Interviewer: The target is the crAss001_48 related protein from Serratia, with this sequence: MTPLTPQEPYQLRVTDERNQLAEKLQNLKGFITGPAFKSLAQYDKTLLNLQAEVMSDYLAILNKRISRFS

The starting design is a minibinder of 93 residues: SDPAALDEAASRAQELLRRAAEEGIPAEETLEEIAELLVDFFRSGKITRDEAVPIFRLAIHKLRRLAEENGTFTDEVARRFQEIKDEFYRAVQ

The two are predicted to dock like this:
């Protein structure tokens, strides 16, 4: 398997950002399904769920940008 | 603002989201009901704009996703969502 090499430094930064965001989102989703989340006040649950939605949208955008790299 | 009122507003919005998902209430009708609920809490001084906006934004994300999964997020529904968003932000400014 040949590694993908970004053609420009900014493309490497975008790819790194996407990978870091994906890991953080996975961890957040894990917390949201866990017992500590269930004990939170409802507004705190709202904020964490919204955070996950915003991170998911951002990740989708980064994936689209990466798909356009040559 | 009053923490109990904030949790009440969030809880009532969550119940409306549950009903949309389980009872098939149209997404744009549910979004409008949540917007009206939040505007009422805001105008009565029970919550601030900064507190209402996250509840409204979560509702938008969940209801759009629900309608997309059900195949009901048509151009007309999307336009209605935008109208409700514009009215909400104007009402809580």
């Amino acid at each position: 398997m040949t590694p993908l090499t970004p053609q420009e430094p900014y493309q490497l930064r975008v790819t790194d950002e996407r990978n870091q965001l994906a890991e953080k989102l996975q961890n957040l989703k894990g917390f949201i399904t866990g017992p500590a989340f269930k004990s939170l006040a409802q507004y705190d649950k709202t904020l964490l769920n919204l955070q996950a939605e915003v991170m998911s949208d951002y990740l989708a955008i980064l994936n689209k940008r990466i798909s356009r790299f040559s | 603002s009053d923490p109990a009122a904030l949790d009440e507003a969030a809880s009532r919005a969550q119940e409306l989201l549950r009903r949309a998902a389980e009872e098939g209430i149209p997404a744009e009708e549910t979004l409008e009901e949540i917007a009206e609920l939040l505007v009422d809490f805001f105008r009565s001084g029970k919550i601030t704009r900064d507190e209402a906006v996250p509840i409204f934004r979560l509702a938008i994300h969940k209801l759009r996703r629900l309608a997309e999964e059900n195949g009901t997020f048509t151009d007309e529904v999307a336009r209605r969502f935008q109208e409700i968003k514009d009215e909400f932000y104007r009402a809580v400014q």

Where do they meet?

Designer: At a mostly helical stretch of the target, from Ala41 to Asp57. On the binder's first helix, Leu6 rests against target Tyr43, Asp7 hydrogen-bonds to that tyrosine's backbone, and Ala10 lies against target Gln42 and Tyr43. On its third helix, Glu51, Pro54 and Ile55 also meet Tyr43. Further along, binder Arg57 touches target Leu50, Leu58 covers target Thr46, Asn49 and Leu50, and His61 and Arg65 face an acidic patch formed by target Glu53 and Asp57. All the structures and binding effects here are computed predictions, not measurements.

Interviewer: I only have budget for binder mutations that improve binding. Does Asp50Glu/Ile55Phe qualify?

Designer: It doesn't; predicted binding goes down. Binder Asp50 only grazes target Tyr43, while Ile55 sits against it. The variant has no reliable modelled placement. Phenylalanine may be too bulky there, but the two mutations aren't separated. The starting sequence remains the working design, the one each trial builds on.

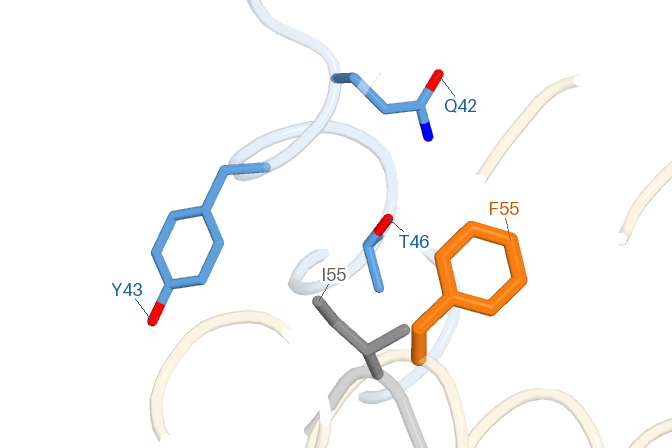
Ile55Phe beside target Gln42, Tyr43 and Thr46, with the old side chain gray, the new one orange and target residues blue. Throughout, dashed lines are the polar contacts of just the one model drawn; the discussion ignores those that don't recur across predictions.

Interviewer: Judge Asp50Glu/Glu51Pro: does binding drop?

Designer: No, it is predicted to hold steady. Binder position 50 still only brushes target Tyr43. Pro51 keeps the backbone hydrogen bond to that tyrosine and adds packing, but binder Pro54 loses its contact with it, so gain and loss may cancel. Neither mutation is kept.

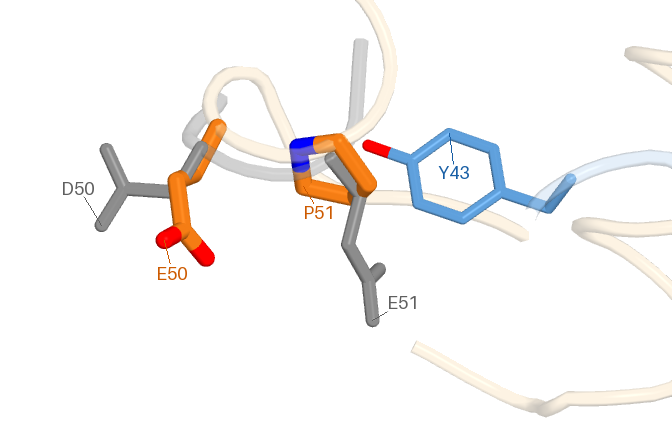
Asp50Glu/Glu51Pro with target Tyr43.

Interviewer: Is binding enhanced by Asp7Glu?

Designer: Yes, predicted binding is enhanced. Aspartate hydrogen-bonds to the backbone of target Tyr43. Glutamate, one methylene longer, bonds to the backbones of both Gln42 and Tyr43 and lies against target Ala41 and Gln42. The extra reach probably suits the exposed backbone where this target helix begins. Although binder Pro54 loses contact with Tyr43, Glu7 enters the working design.

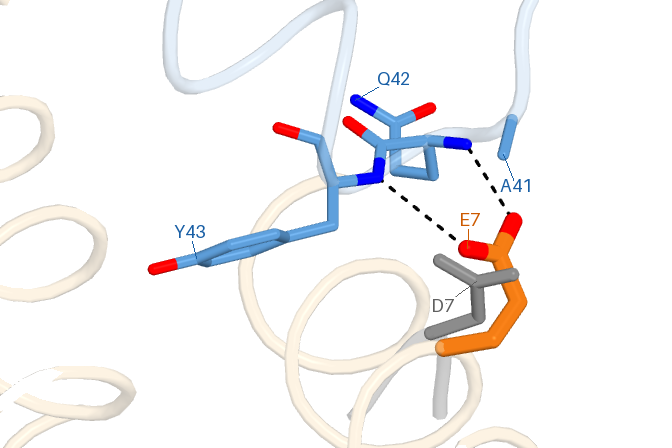
Asp7Glu with target Ala41, Gln42 and Tyr43.

Interviewer: Does Glu51Tyr earn a place in my budget?

Designer: It doesn't; computed binding goes down. The new tyrosine retains the backbone hydrogen bond to target Tyr43 and adds packing against it, so the contacts don't explain the loss. Glu51 stays.

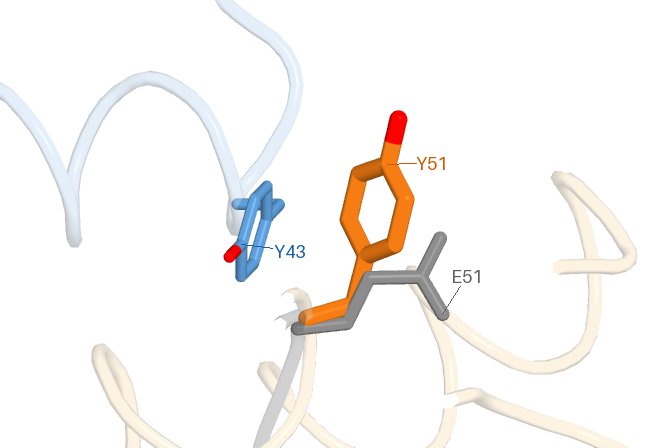
Glu51Tyr next to target Tyr43.

Interviewer: Judge Leu6Tyr: does binding fall?

Designer: Yes, it falls sharply in the prediction. Leu6 gives target Tyr43 a nonpolar surface to rest on, and with tyrosine there the binder has no dependable placement. A larger, more rigid side chain with a polar tip probably fits poorly beside that ring. Leucine stays.

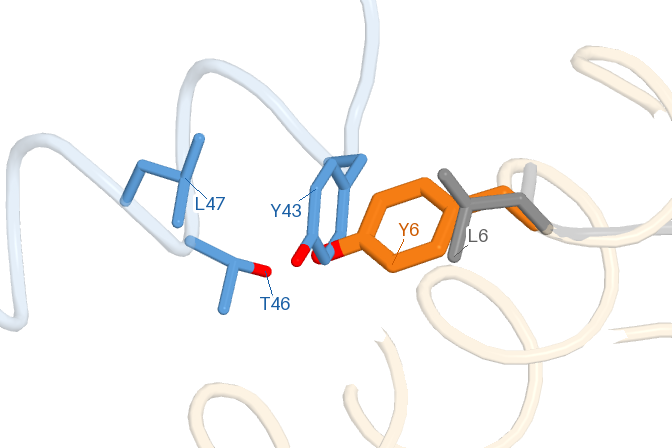
Leu6Tyr laid onto the earlier design's pose, with target Tyr43, Thr46 and Leu47.

Interviewer: Does Leu58Ile enhance binding?

Designer: No, modelled binding is diminished. In the working design, Leu58 contacts target Thr46 and Asn49, whereas isoleucine contacts Asn49 and Leu50. The two side chains are the same size, so shape is the likely cause: branching nearer the backbone may pull the contact away from Thr46. The mutation is dropped.

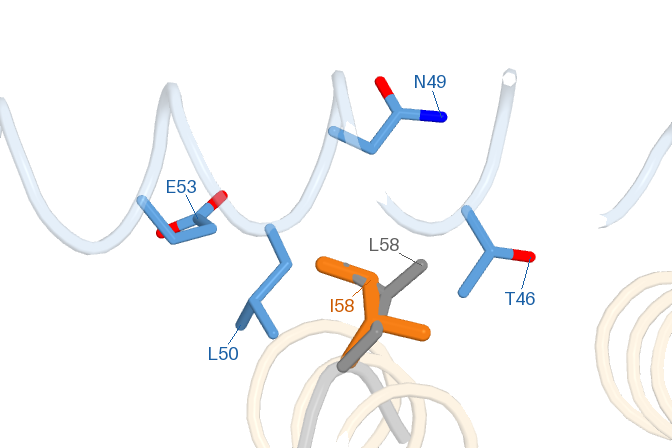
Leu58Ile with target Thr46, Asn49, Leu50 and Glu53.

Interviewer: Does Gln14Glu/Arg65Asp qualify as an improvement?

Designer: It doesn't; predicted binding is flat. Binder position 14, on the first helix, touches target Gln42 either way. At 65, a salt bridge to target Glu53 gives way to two neighbouring negative charges, which would normally be unfavorable. Perhaps that bridge contributes little, or Glu14 offsets its loss. Neither is carried forward.

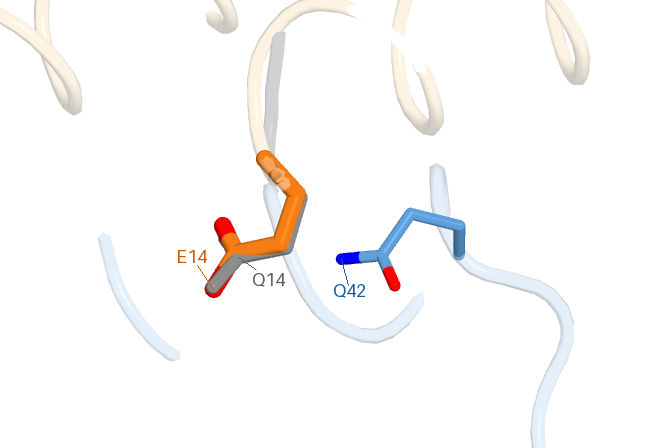
Gln14Glu beside target Gln42.

Interviewer: Judge His61Lys: does binding drop?

Designer: No, it is predicted to climb. In the working design, His61 simply rests against target Glu53. Lysine keeps that contact, adds one with target Leu50 and forms a salt bridge with target Asp57. It seems well suited here, with a hydrocarbon stem for the leucine and a dependable positive charge for the acid. Lys61 joins the working design.

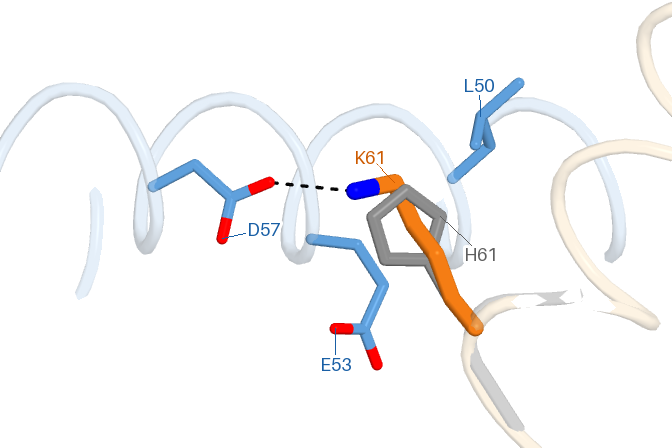
His61Lys with target Leu50, Glu53 and Asp57.

Interviewer: Is binding enhanced by Glu51Arg/Lys62Gln?

Designer: Yes, computed binding is enhanced. Arg51 preserves the backbone hydrogen bond to target Tyr43 and also leans against it, and binder Pro54 regains its contact there. Gln62 skims target Asn49 and Glu53, where lysine has no consistent contact. A snugger fit around Tyr43 is plausible, but this trial can't assign the gain to either mutation. Both are kept.

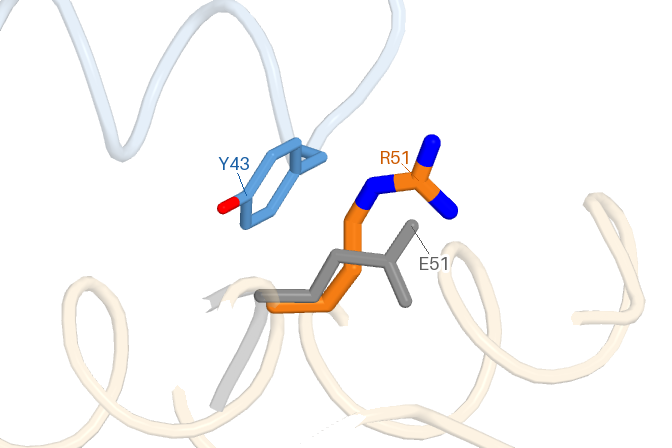
Glu51Arg beside target Tyr43.

Interviewer: Is Arg57Gln/Arg65Lys worth my budget?

Designer: It isn't; expected binding is flat. Binder Gln57 touches target Leu50 just as arginine does, and Lys65 maintains the salt bridge to target Glu53. Both substitutes appear to do the same job as the originals, and the working design is unchanged.

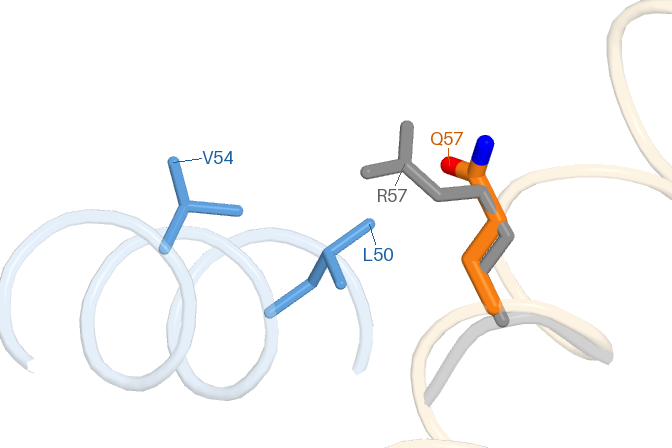
Arg57Gln with target Leu50 and Val54.

Interviewer: Judge Glu7Tyr: does binding drop?

Designer: Yes, predicted binding drops steeply. Glu7 lies against target Ala41 and Gln42 and hydrogen-bonds to the Gln42 backbone, while the tyrosine variant can't be placed with confidence. Aspartate and glutamate both bond to the backbone here, which suggests that a bulky ring is a poor substitute for a carboxylate. Glu7 stays.

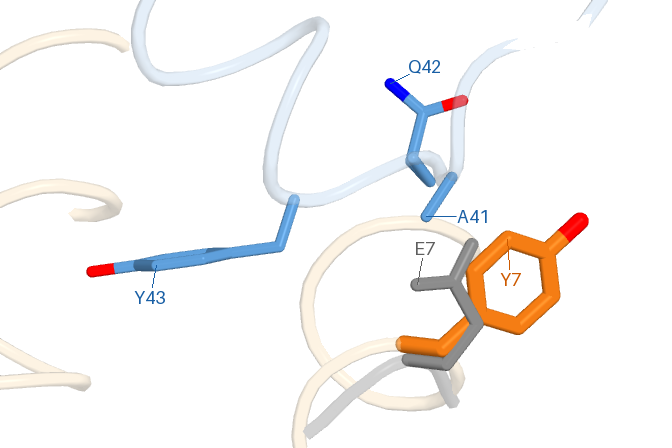
Glu7Tyr superimposed on the earlier design's pose, with target Ala41, Gln42 and Tyr43.

Interviewer: Is binding enhanced by Arg65Lys alone?

Designer: No, it is essentially unaltered in the prediction. Either positive side chain forms the salt bridge with target Glu53, so the two look interchangeable. Arginine remains.

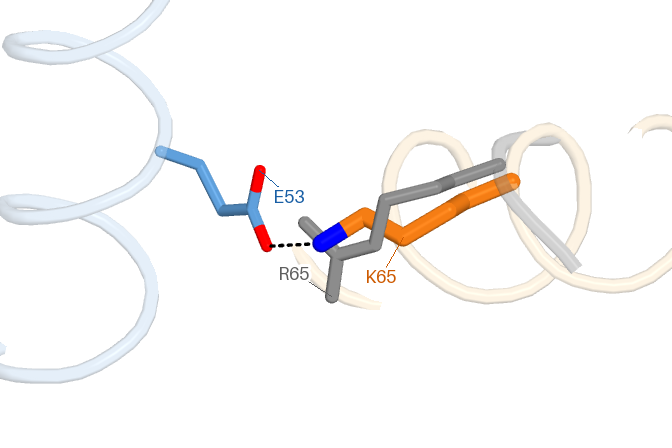
Arg65Lys facing target Glu53.

Interviewer: Does Ser11His/Leu58Trp qualify for the budget?

Designer: It doesn't; modelled binding goes down. Binder position 11, on the first helix, only grazes target Gln42 with either residue. Trp58 keeps target Thr46 and Asn49 but trades Leu50 for Glu53, and binder Pro54 loses target Tyr43. The large ring may shift the third helix, though His11 could share the blame. Both are set aside.

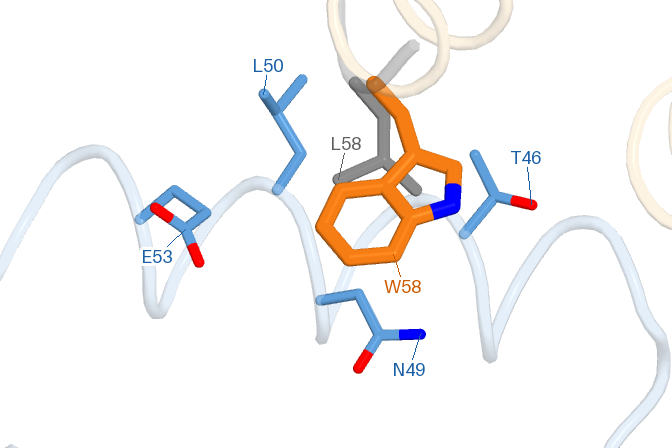
Leu58Trp with target Thr46, Asn49, Leu50 and Glu53.

Interviewer: Judge Asp2Asn: does binding weaken?

Designer: No, computed binding holds steady. This position lies in a loop at the binder's start, and neither residue makes lasting contact with the target, which probably explains why removing the charge matters so little. Asp2 stays.

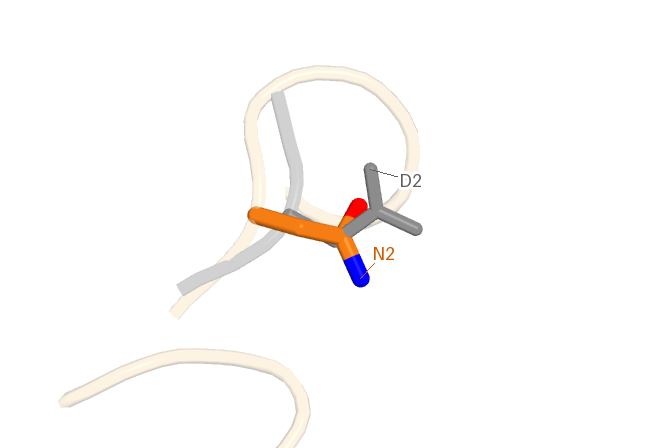
Asp2Asn, with no target residue near enough to draw.

Interviewer: Is binding enhanced by Arg18Glu/Arg57Gln?

Designer: Yes, it is predicted to be enhanced, though the contacts don't show why. Binder position 18, on the first helix, has no consistent target contact before or after, and position 57 touches target Leu50 either way. Arg57Gln brings no gain when paired with Arg65Lys, which hints at a role for Glu18, but no trial tests it alone. Both enter the working design.

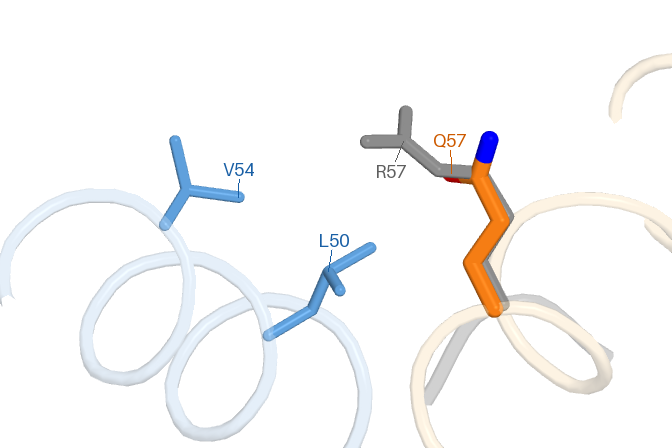
Arg57Gln beside target Leu50 and Val54.

Interviewer: Should I spend budget on Ile55Asp?

Designer: No; predicted binding goes down. Aspartate gains a hydrogen bond to target Thr46 but gives up isoleucine's packing against target Tyr43. That bond probably can't repay the lost nonpolar contact and the cost of partly burying a charge. Ile55 stays.

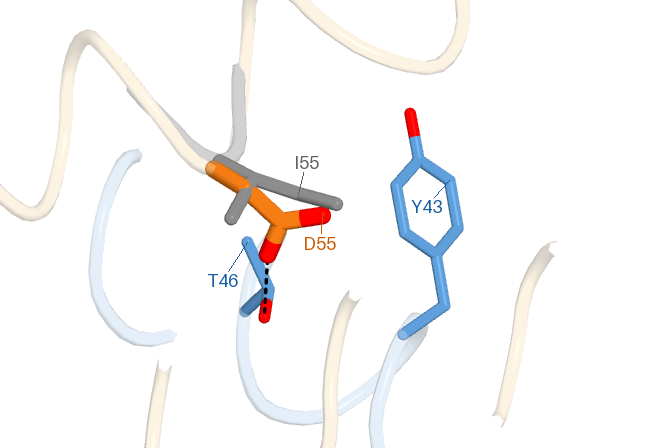
Ile55Asp with target Tyr43 and Thr46.

Interviewer: Judge Ala10Trp/Gln14Arg: does binding drop?

Designer: Yes, the predicted drop is large. Binder Ala10 sits against target Gln42 and Tyr43, and Gln14 against Gln42. The variant yields no trustworthy arrangement. Tryptophan may overfill the space of alanine's methyl group, but this pair doesn't isolate it. Neither is kept.

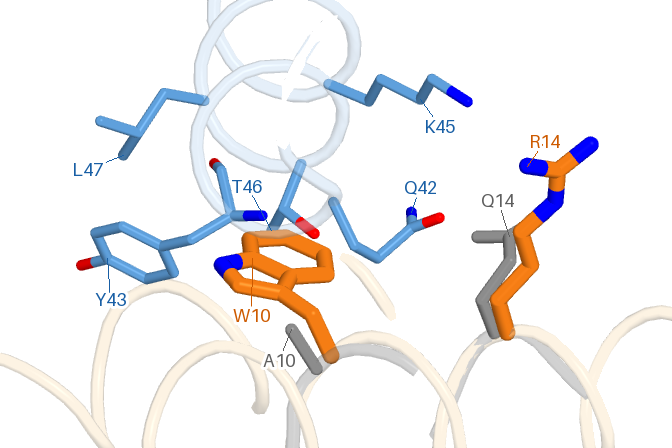
Ala10Trp/Gln14Arg laid onto the earlier design's pose, with target Gln42, Tyr43, Lys45, Thr46 and Leu47.

Interviewer: Is binding enhanced by Ala10Gln?

Designer: No, computed binding is greatly diminished. Alanine's close fit against target Gln42 and Tyr43 gives way to a complex with no reliable placement. Here position 10 changes alone, which supports the inference that there is little room for a longer side chain. Alanine stays.

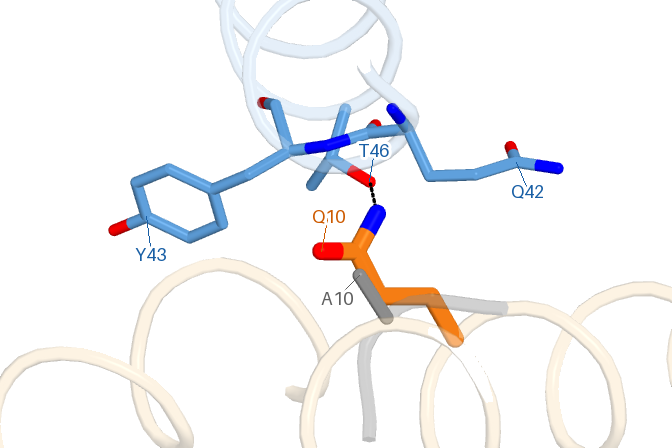
Ala10Gln with target Gln42, Tyr43 and Thr46.

Interviewer: Which design comes out best overall?

Designer: The one carrying Asp7Glu/Arg18Glu/Glu51Arg/Arg57Gln/His61Lys/Lys62Gln. It is predicted to bind far better than the start, and its interface is modelled with confidence. Its sequence is: SDPAALEEAASRAQELLERAAEEGIPAEETLEEIAELLVDFFRSGKITRDRAVPIFQLAIKQLRRLAEENGTFTDEVARRFQEIKDEFYRAVQ

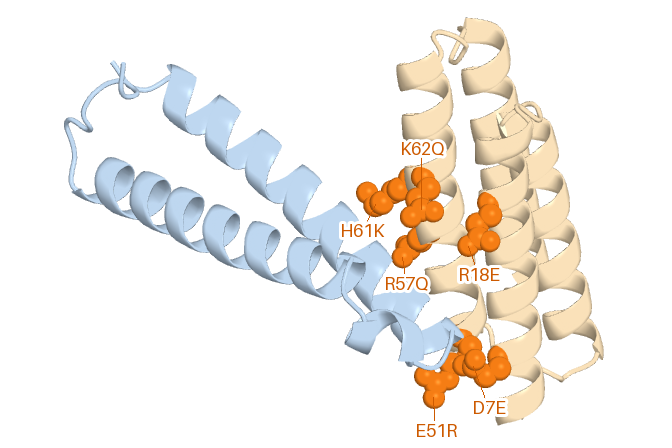
The whole final complex, with the target pale blue, the binder pale orange and side chains that differ from the start as orange spheres.

Interviewer: So what does this target want from a binder?

Designer: The predictions favor a close fit around target Tyr43, supplied by binder Leu6, Ala10, Pro54 and Ile55, all nonpolar and modest in size. Arg51 adds packing and a backbone hydrogen bond, although proline and tyrosine make those contacts too with no gain. Position 7 does best with glutamate, an acid long enough to reach the backbone of target Gln42 as well as Tyr43.

Along the target helix, they favor leucine at binder position 58, against target Thr46, Asn49 and Leu50, and a long, positive lysine at 61 to reach target Asp57. Position 65 is more forgiving, with arginine or lysine pairing equally well with target Glu53. The binder's Arg51 with Gln62, and Glu18 with Gln57, are supported only as pairs.

They disfavor tyrosine at binder positions 6, 7 and 51, larger residues at 10, aspartate at 55 and isoleucine at 58. Aromatic rings at 55 and 58 also look risky, though they appear only alongside other mutations. Overall, the predictions favor matching each side chain's reach, shape and charge to its site over adding bulk.